# Editing an antibody against a YCII-related protein

The target is a YCII-related domain-containing protein from an unclassified Novosphingobium, and the sequence shown may be just one domain of it. The binder is an antibody Fv, with heavy and light chains each numbered sequentially.

Target sequence: MGKYVMVVQSAAVPGKEAEYRDWYDAVHFHEICAIPGITGGRRLEPTGVAMGGDGPQSLVLYEIEADDPGAVMAEMAARSADGRITRSEFMDRSQSKLWIYADREMEG

Starting design: VH: EVQLVESGGGLIQPGGSLRLSCAASGFTFSDHPMSWVRQAPGKGLEWVSVIYLTDTAEYADSVKGRFTISRDNSKNTLYLQMSSLRAEDTAVYYCAREYLRSFDYWGQGTMVTVSS VL: DIQMTQSPFTLSASVGDRVTITCRASQSVKKILNWYQQKPGKAPKLLIYAASILGSGVPSRFSGSESGTDFTLTISSLQPEDFATYYCQQGLEVPYTFGQGTKVEIK

Structure prediction before any mutation:
């Protein structure tokens, strides 16, 4: 059983930022956290402090404990496709990006 | 205006079959998971089945193997095919739309009575 | 399966009273807990979704809150049209499950 982090960038449809935030906080975040293998997450916002340009409007880090992180991704994709993850009119899907990272063991 | 109108209820003998329909209007039907929820006379609400945007469906244990949920997006219609009906299936059957993980619109219900 | 336990089962109140109904989930449902109102002979109507967000057209005297697996529906000043049965429901995972209901009756 391995530990991973799923990194999700996303943004609201222009003009729907408040609805996007409310929906993400109350519904979407919890739909994702219900996927087997996802143990929790952190919703993050830019502070304005940056080097090289602004970060994404919305960033979420989800903690994963699973034998196969690809299976977690596949389950999320299936739930998105069939509507078990709500299709929101507030999210700009062209801005959505997702990666899964593993811890890098460092020895000093 | 969102509307859901159930039909097809009635009196049926135990072991019989019945098909319920739910006509939907006022929203993009194909964008929403749809559920059947039932209520026995004088009792609380019991979720029966959901169909998602694909052909994936889930059922309460009490009806699994006997009931089949389906949808026809070209007709904006949800169905519940019920077979091997039992007295405990007697209830008002509601069609419910799912949005944001809640049942935000309900039909008025159709009564199914299973009696000898 | 996630069990939803409501209390009280019956509540007598007068117009103008503050009414509180509670619902406990047998395990975490995150914030995906909904409240419905049902009047005799009518379909349920969504009041609150995601524990605390008012449904469309729902009066502001209704509010929802949560602490862990305990959820509360509050009616700040009971109106004549609020005498009804109230149900909580978890929408996190199938089978979706409802509380047993709380009937609010005129005192």
């Amino acid at each position: 059983m391995g530990k991973y982090v799923m990194v999700v960038q996303s943004a609201a449809v222009p003009g729907k930022e408040a609805e996007y935030r409310d929906w993400y906080d109350a519904v979407h975040f919890h739909e994702i956290c219900a996927i087997p293998g996802i143990t929790g997450g952190r919703r993050l916002e830019p502070t304005g402090v940056a080097m090289g340009g602004d970060g994404p409007q919305s960033l979420v880090l989800y903690e994963i404990e699973a034998d196969d992180p690809g299976a977690v991704m596949a389950e999320m994709a299936a739930r998105s496709a069939d509507g078990r993850i709500t299709r929101s009119e507030f999210m700009d899907r062209s801005q959505s990006k997702l990666w899964i990272y593993a811890d890098r063991e460092m020895e000093g | 205006e969102v509307q859901l109108v159930e039909s097809g209820g009635g009196l049926i003998q135990p072991g019989g079959s019945l098909r319920l329909s739910c006509a939907a209007s006022g929203f993009t039907f194909s964008d929403h998971p749809m559920s059947w929820v039932r209520q026995a006379p004088g009792k609380g609400l019991e979720w029966v089945s959901v169909i998602y945007l694909t052909d994936t469906a889930e059922y309460a244990d009490s009806v699994k193997g006997r009931f089949t949920i389906s949808r026809d997006n070209s007709k904006n219609t949800l169905y519940l095919q019920m077979s091997s009906l039992r007295a405990e299936d007697t209830a008002v059957y509601y069609c419910a739309r799912e949005y944001l993980r809640s049942f935000d619109y309900w039909g008025q219900g159709t009564m199914v009575t299973v009696s000898s | 399966d996630i069990q939803m336990t409501q209390s009280p089962f019956t509540l007598s109140a007068s117009v103008g009273d503050r009414v509180t109904i509670t619902c406990r989930a047998s395990q975490s449902v995150k914030k995906i807990l909904n409240w419905y109102q049902q009047k005799p002979g009518k379909a349920p109507k969504l009041l609150i979704y995601a524990a605390s967000i008012l449904g469309s057209g729902v009066p502001s005297r209704f509010s929802g809150s949560e602490s862990g697996t305990d959820f509360t529906l509050t009616i700040s000043s009971l109106q004549p049209e609020d005498f009804a049965t109230y149900y909580c429901q978890q929408g996190l995972e199938v089978p979706y499950t409802f509380g047993q209901g709380t009937k609010v009756e005129i005192k």

The site combines helical residues with a loop running from the target's Gly83 to Arg87. At the start, the heavy chain covers that loop and nearby Asp82, and reaches Trp23, Val27, Glu31 and Glu89. The light chain rests on the target's Ala26 and His30.

All structures and binding effects here are model predictions, not experimental findings. Each variant is made from the best design so far, the incumbent, and compared with it.

## Heavy L53V

Is the L53V variant predicted to bind more tightly than the incumbent?

Result: No, less tightly. Heavy Leu53, in CDR-H2, lies against the target's Asp82, Gly83 and Arg87 and forms a backbone hydrogen bond with Asp82. The variant cannot be placed reliably, so its contacts are unknown. Shorter, beta-branched valine may fill this spot less well.

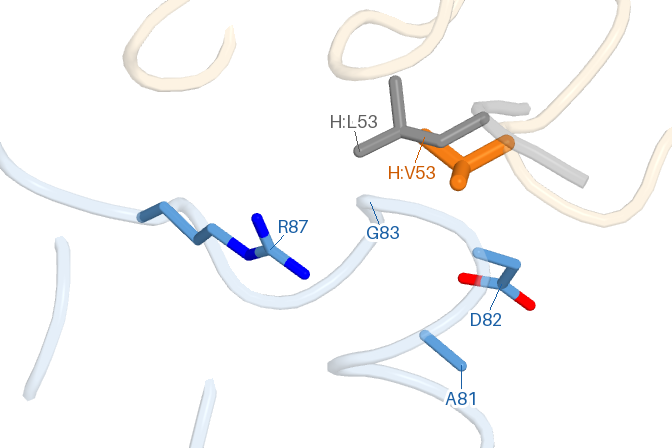
Heavy L53V near the target's Asp82, Gly83 and Arg87, with the old side chain gray, the new one orange and target residues blue. Only one of the repeated predictions is pictured each time, with dashes for its possible hydrogen bonds; a bond that most other predictions lack is treated as absent in the text.

## Heavy D31A

Is D31A likely to make the binder stickier?

Result: No, binding is likely unchanged. Heavy Asp31, in CDR-H1, only grazes the target's Arg87, and alanine makes no lasting contact. The negative charge seems to contribute little in this design, and Asp31 stays.

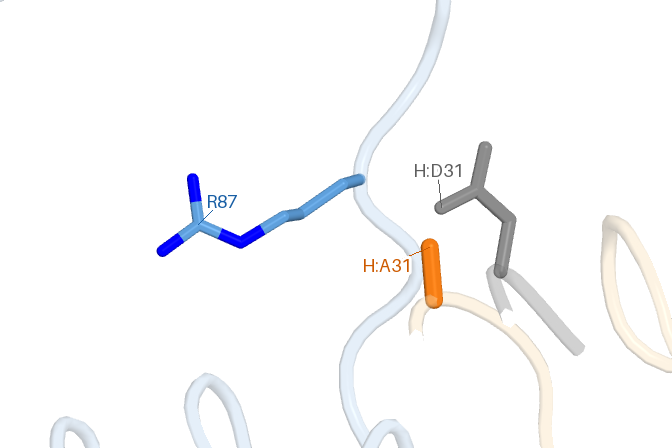
Heavy D31A beside the target's Arg87.

## Light I32F

Does I32F hurt predicted binding?

Result: No, it helps. In CDR-L1, light Ile32 touches the target's His30, while phenylalanine also reaches Glu31 and may cover the helix better.

The neighbors adjust too. Heavy Thr54 gains the target's Ala81, and heavy Leu100 trades Trp23 for Val27. Heavy Arg101 leaves Val27, and light Lys30 leaves His30. This variant becomes the incumbent.

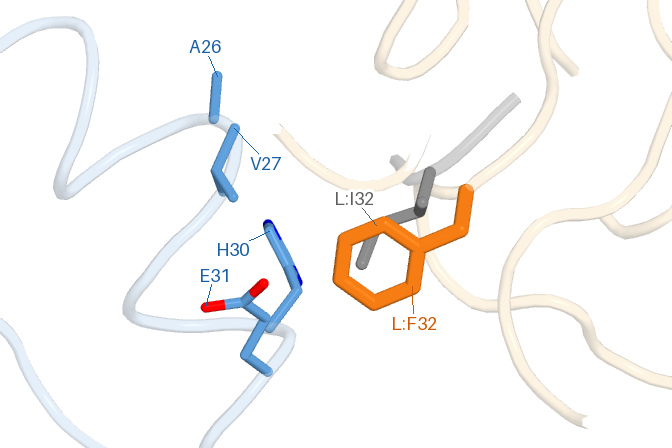
Light I32F with the target's Val27, His30 and Glu31.

## Heavy E98I

Would the E98I variant be expected to hurt the binder's grip?

Result: No, it should improve it greatly. Neither glutamate nor isoleucine at this CDR-H3 position touches the target consistently, so contacts do not explain the gain. Replacing a charge with a hydrophobic side chain might help settle the binder's loop. The edit is carried forward.

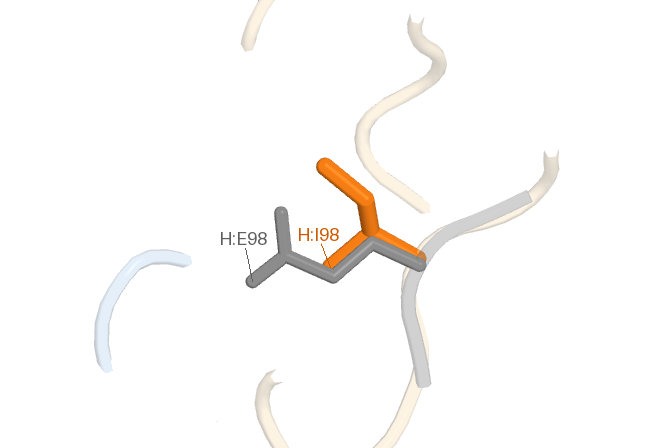
Heavy E98I, with no target residue close enough to draw.

## Light G91Q

Does the model have G91Q binding more tightly than the incumbent?

Result: No, about as tightly. Light Gly91, in CDR-L3, has no stable contact with the target, and glutamine finds none either. The added polar side chain appears to be tolerated, but it is not kept.

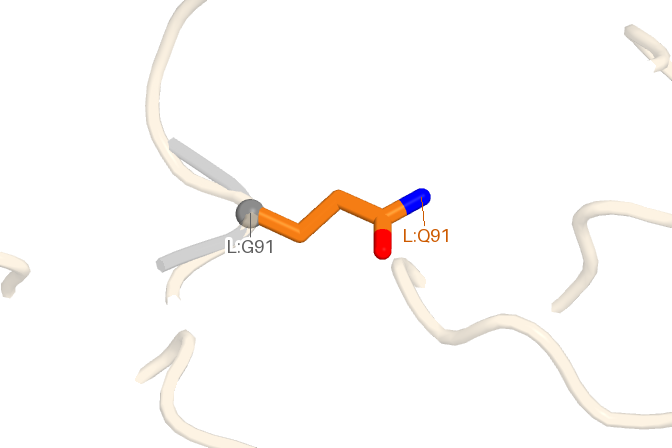
Light G91Q, with no target residue within drawing range.

## Heavy Y99L

Is Y99L likely to make the binder stickier?

Result: No, likely far less sticky. Heavy Tyr99, in CDR-H3, rests on the target's Thr86. With leucine, no dependable arrangement of the complex emerges. The broad tyrosine ring may give support that a smaller aliphatic group cannot.

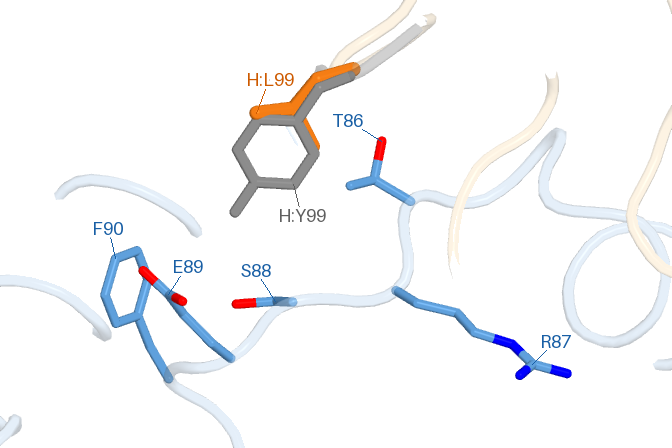
Heavy Y99L, laid onto the earlier design's pose, near the target's Thr86 through Phe90.

## Heavy Y99R

Does Y99R hurt modelled binding?

Result: Yes, badly. Arginine gives up tyrosine's contact with the target's Thr86 and finds no steady replacement. A salt bridge that heavy Asp31 makes with the target's Arg87 in this incumbent also disappears. A long, flexible, charged side chain seems a poor substitute for the ring, so Tyr99 remains.

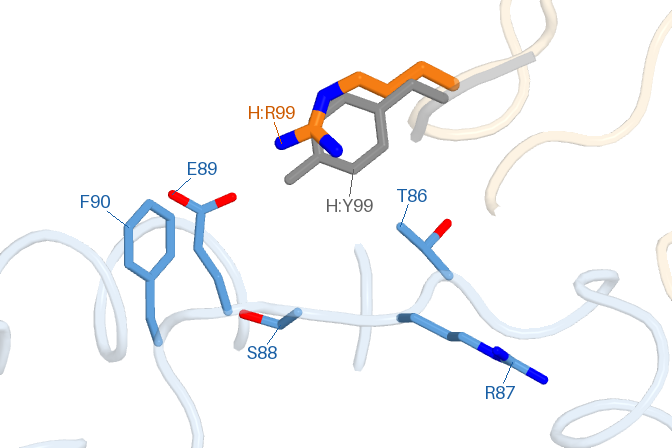
Heavy Y99R near the target's Thr86 through Phe90.

## Light A50L

Would the A50L variant hurt the binder's predicted grip?

Result: Yes, it would weaken it sharply. Light Ala50, in CDR-L2, just brushes the target's Ala26, whereas leucine presses on both Ala26 and Val27. Elsewhere, heavy Asp31 and Leu53 lose the target's Arg87, and light Lys30 loses Ala34. The extra bulk probably nudges the antibody out of position, so Ala50 stays.

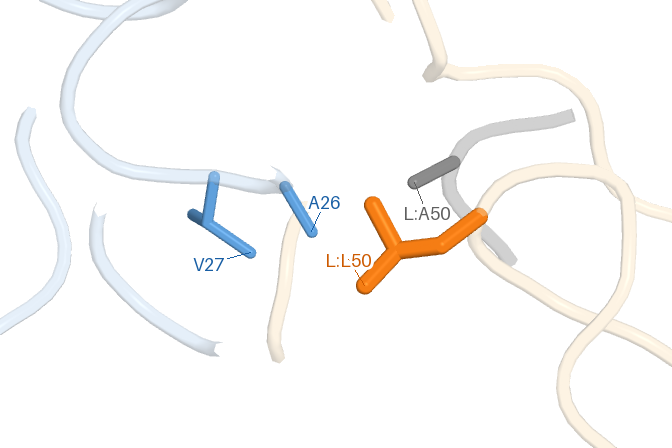
Light A50L facing the target's Ala26 and Val27.

## Heavy L100Y

Is the L100Y variant computed to bind more tightly than the incumbent?

Result: No, far less tightly. Heavy Leu100, in CDR-H3, sits against the target's Val27 and Thr86, and its backbone hydrogen-bonds to Thr86. Tyrosine touches both and adds Trp23, but the hydrogen bond is gone. A rigid ring with a polar tip may fit this space poorly, and leucine is retained.

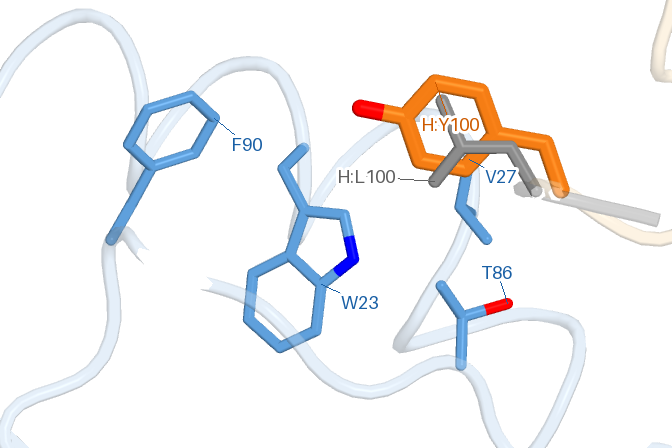
Heavy L100Y among the target's Trp23, Val27, Thr86 and Phe90.

## Light I53R

Is I53R likely to make the binder stickier?

Result: Yes, likely stickier. Light Ile53, in CDR-L2, contacts the target's Ala26. Arginine preserves that contact and adds a salt bridge to Asp22, while light Ala50 settles against Ala26. The long side chain plausibly does two jobs, packing with its stem and pairing charges with its tip. This variant is the new incumbent.

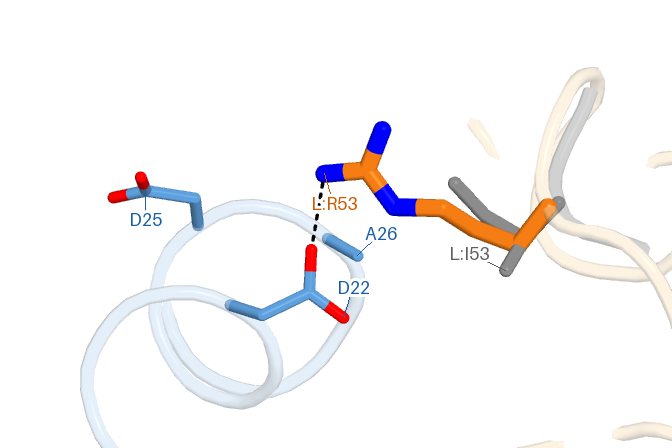
Light I53R with the target's Asp22, Asp25 and Ala26.

## Heavy Y99L, alongside light Arg53

Does Y99L hurt predicted binding in this incumbent?

Result: Yes, severely. Where heavy Tyr99 lies against the target's Thr86, leucine scarcely reaches it. Together with the earlier leucine and arginine variants, this suggests that tyrosine's shape matters more than hydrophobicity or length alone. Tyr99 is kept.

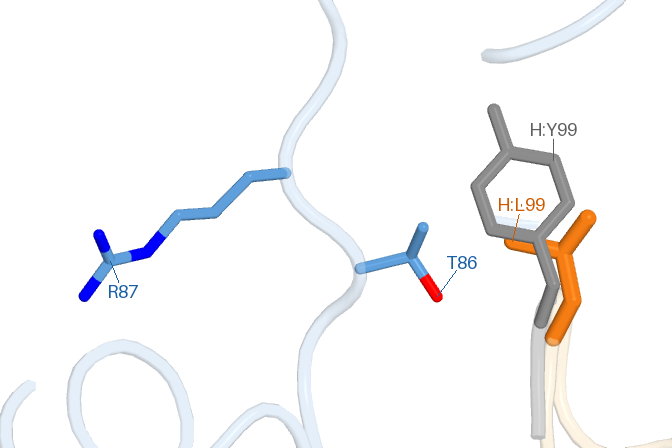
Heavy Y99L beside the target's Thr86 and Arg87.

## Light G91Q, alongside light Arg53

Would G91Q be expected to hurt the binder's grip now?

Result: No, binding should hold steady. Once again, neither glycine nor glutamine engages the target, and the incumbent stands.

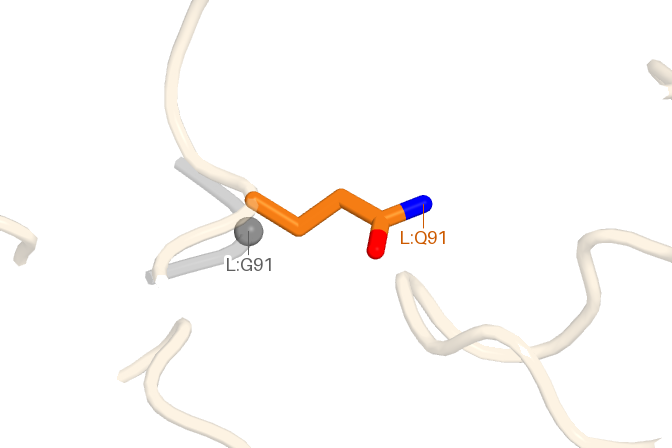
Light G91Q, with no target residue near enough to show.

## Heavy L100H

Is the L100H variant predicted to bind more tightly than the incumbent?

Result: No, less tightly. Histidine keeps leucine's contacts with the target's Val27 and Thr86 and adds Trp23, while heavy Tyr99 gains a hydrogen bond to the target's Glu89. As with tyrosine, extra contacts bring no benefit. Both results suggest that nonpolar, flexible leucine suits this spot better than a ring bearing polar atoms, and it stays.

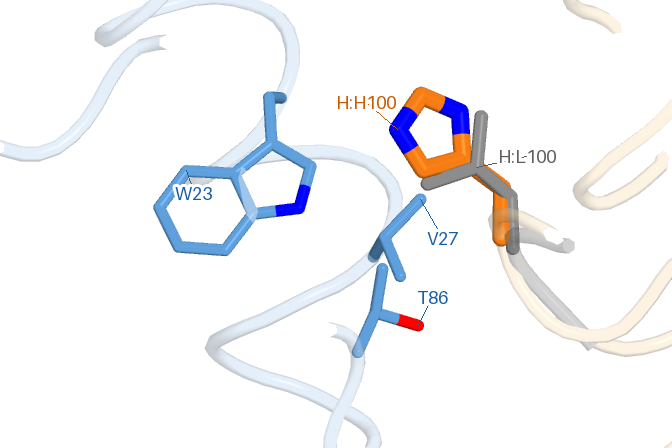
Heavy L100H among the target's Trp23, Val27 and Thr86.

## Light F32L

Is F32L likely to make the binder stickier?

Result: No, likely about the same. Light Phe32 now spans the target's Val27, His30 and Glu31, while leucine touches only His30. Perhaps in compensation, heavy Arg101 packs against the target's Arg84 and light Lys30 gains a backbone hydrogen bond to His30.

The ring therefore seems dispensable. Phenylalanine's earlier advantage may instead reflect a poor fit for beta-branched isoleucine. Phe32 remains.

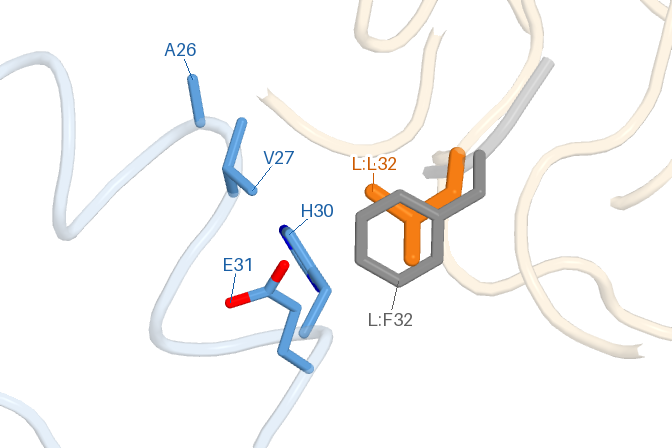
Light F32L with the target's Val27, His30 and Glu31.

## Heavy L53Y

Does L53Y hurt computed binding?

Result: Yes, greatly. Tyrosine retains heavy Leu53's contacts with the target's Asp82 and Gly83, including the backbone hydrogen bond. It also reaches Ala81 and Arg87, hydrogen-bonding to the latter's backbone. However, neighboring heavy Thr54 loses both Ala81 and Asp82. Since valine also fares worse, the position appears to suit leucine's intermediate size, and the edit is dropped.

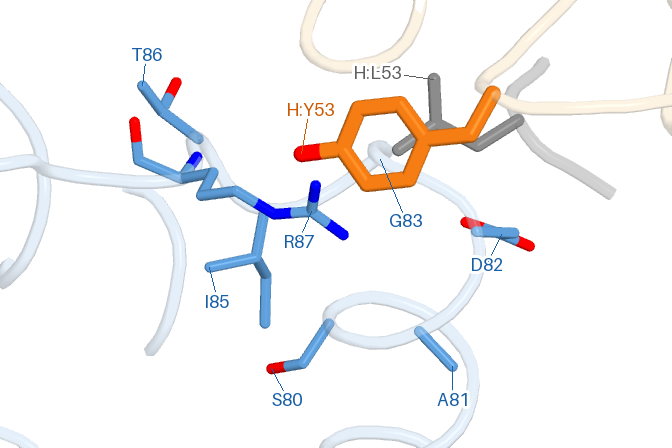
Heavy L53Y near the target's Ala81, Asp82, Gly83 and Arg87.

## Heavy Y52F

Would the Y52F variant hurt the binder's predicted grip?

Result: No, it should hold steady. At this CDR-H2 position, tyrosine and phenylalanine both lie against the target's Asp82 and Arg84. The hydroxyl appears to add little, and the incumbent keeps Tyr52.

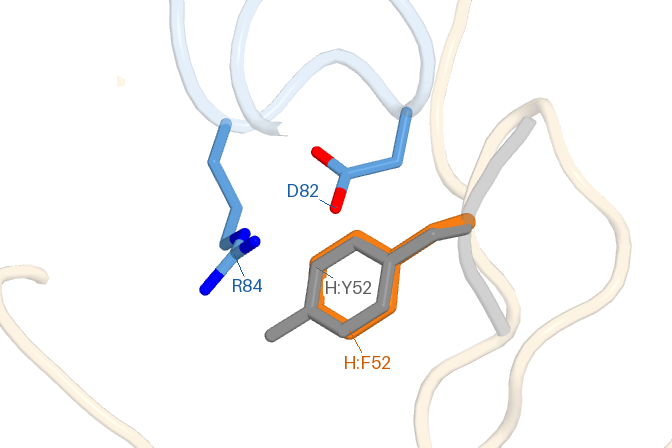
Heavy Y52F against the target's Asp82 and Arg84.

## The final design

The best design carries light I32F, heavy E98I and light I53R. It is predicted to bind far better than the start, with a confidently modelled interface.

Final sequence: VH: EVQLVESGGGLIQPGGSLRLSCAASGFTFSDHPMSWVRQAPGKGLEWVSVIYLTDTAEYADSVKGRFTISRDNSKNTLYLQMSSLRAEDTAVYYCARIYLRSFDYWGQGTMVTVSS VL: DIQMTQSPFTLSASVGDRVTITCRASQSVKKFLNWYQQKPGKAPKLLIYAASRLGSGVPSRFSGSESGTDFTLTISSLQPEDFATYYCQQGLEVPYTFGQGTKVEIK

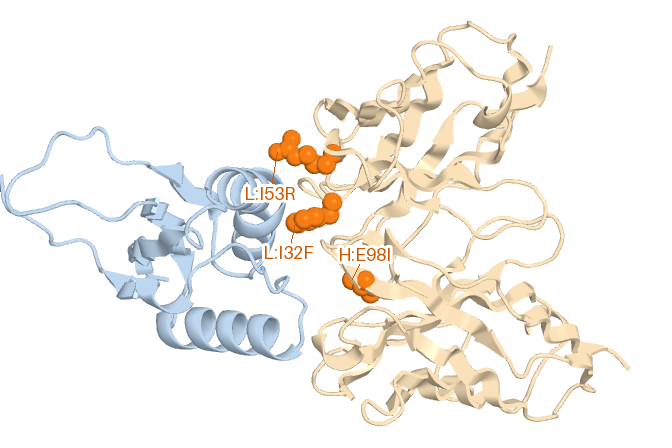
The final complex, with the target pale blue, the binder pale orange and side chains that differ from the start as orange spheres.

## What this target wants

Around the target's Ala81 to Thr86, the predictions favor an aromatic ring at heavy 52, leucine at heavy 53 and tyrosine at heavy 99. Heavy Leu100 bridges Thr86 and Val27. Heavy Arg101, never edited, pairs with the target's Glu31 and hydrogen-bonds to the Arg84 backbone, although it lies near the like-charged Arg79.

Along the target's helical face, they favor phenylalanine or leucine at light 32 against His30, small alanine at light 50 against Ala26, and arginine at light 53 to meet Asp22. Away from direct contact, isoleucine is strongly preferred to glutamate at heavy 98.

The predictions argue against valine or tyrosine at heavy 53, leucine or arginine at heavy 99, polar rings at heavy 100 and leucine's bulk at light 50. Several of those edits add contacts yet weaken modelled binding, so a side chain's fit with its neighbors seems to matter more than how much of the target it touches.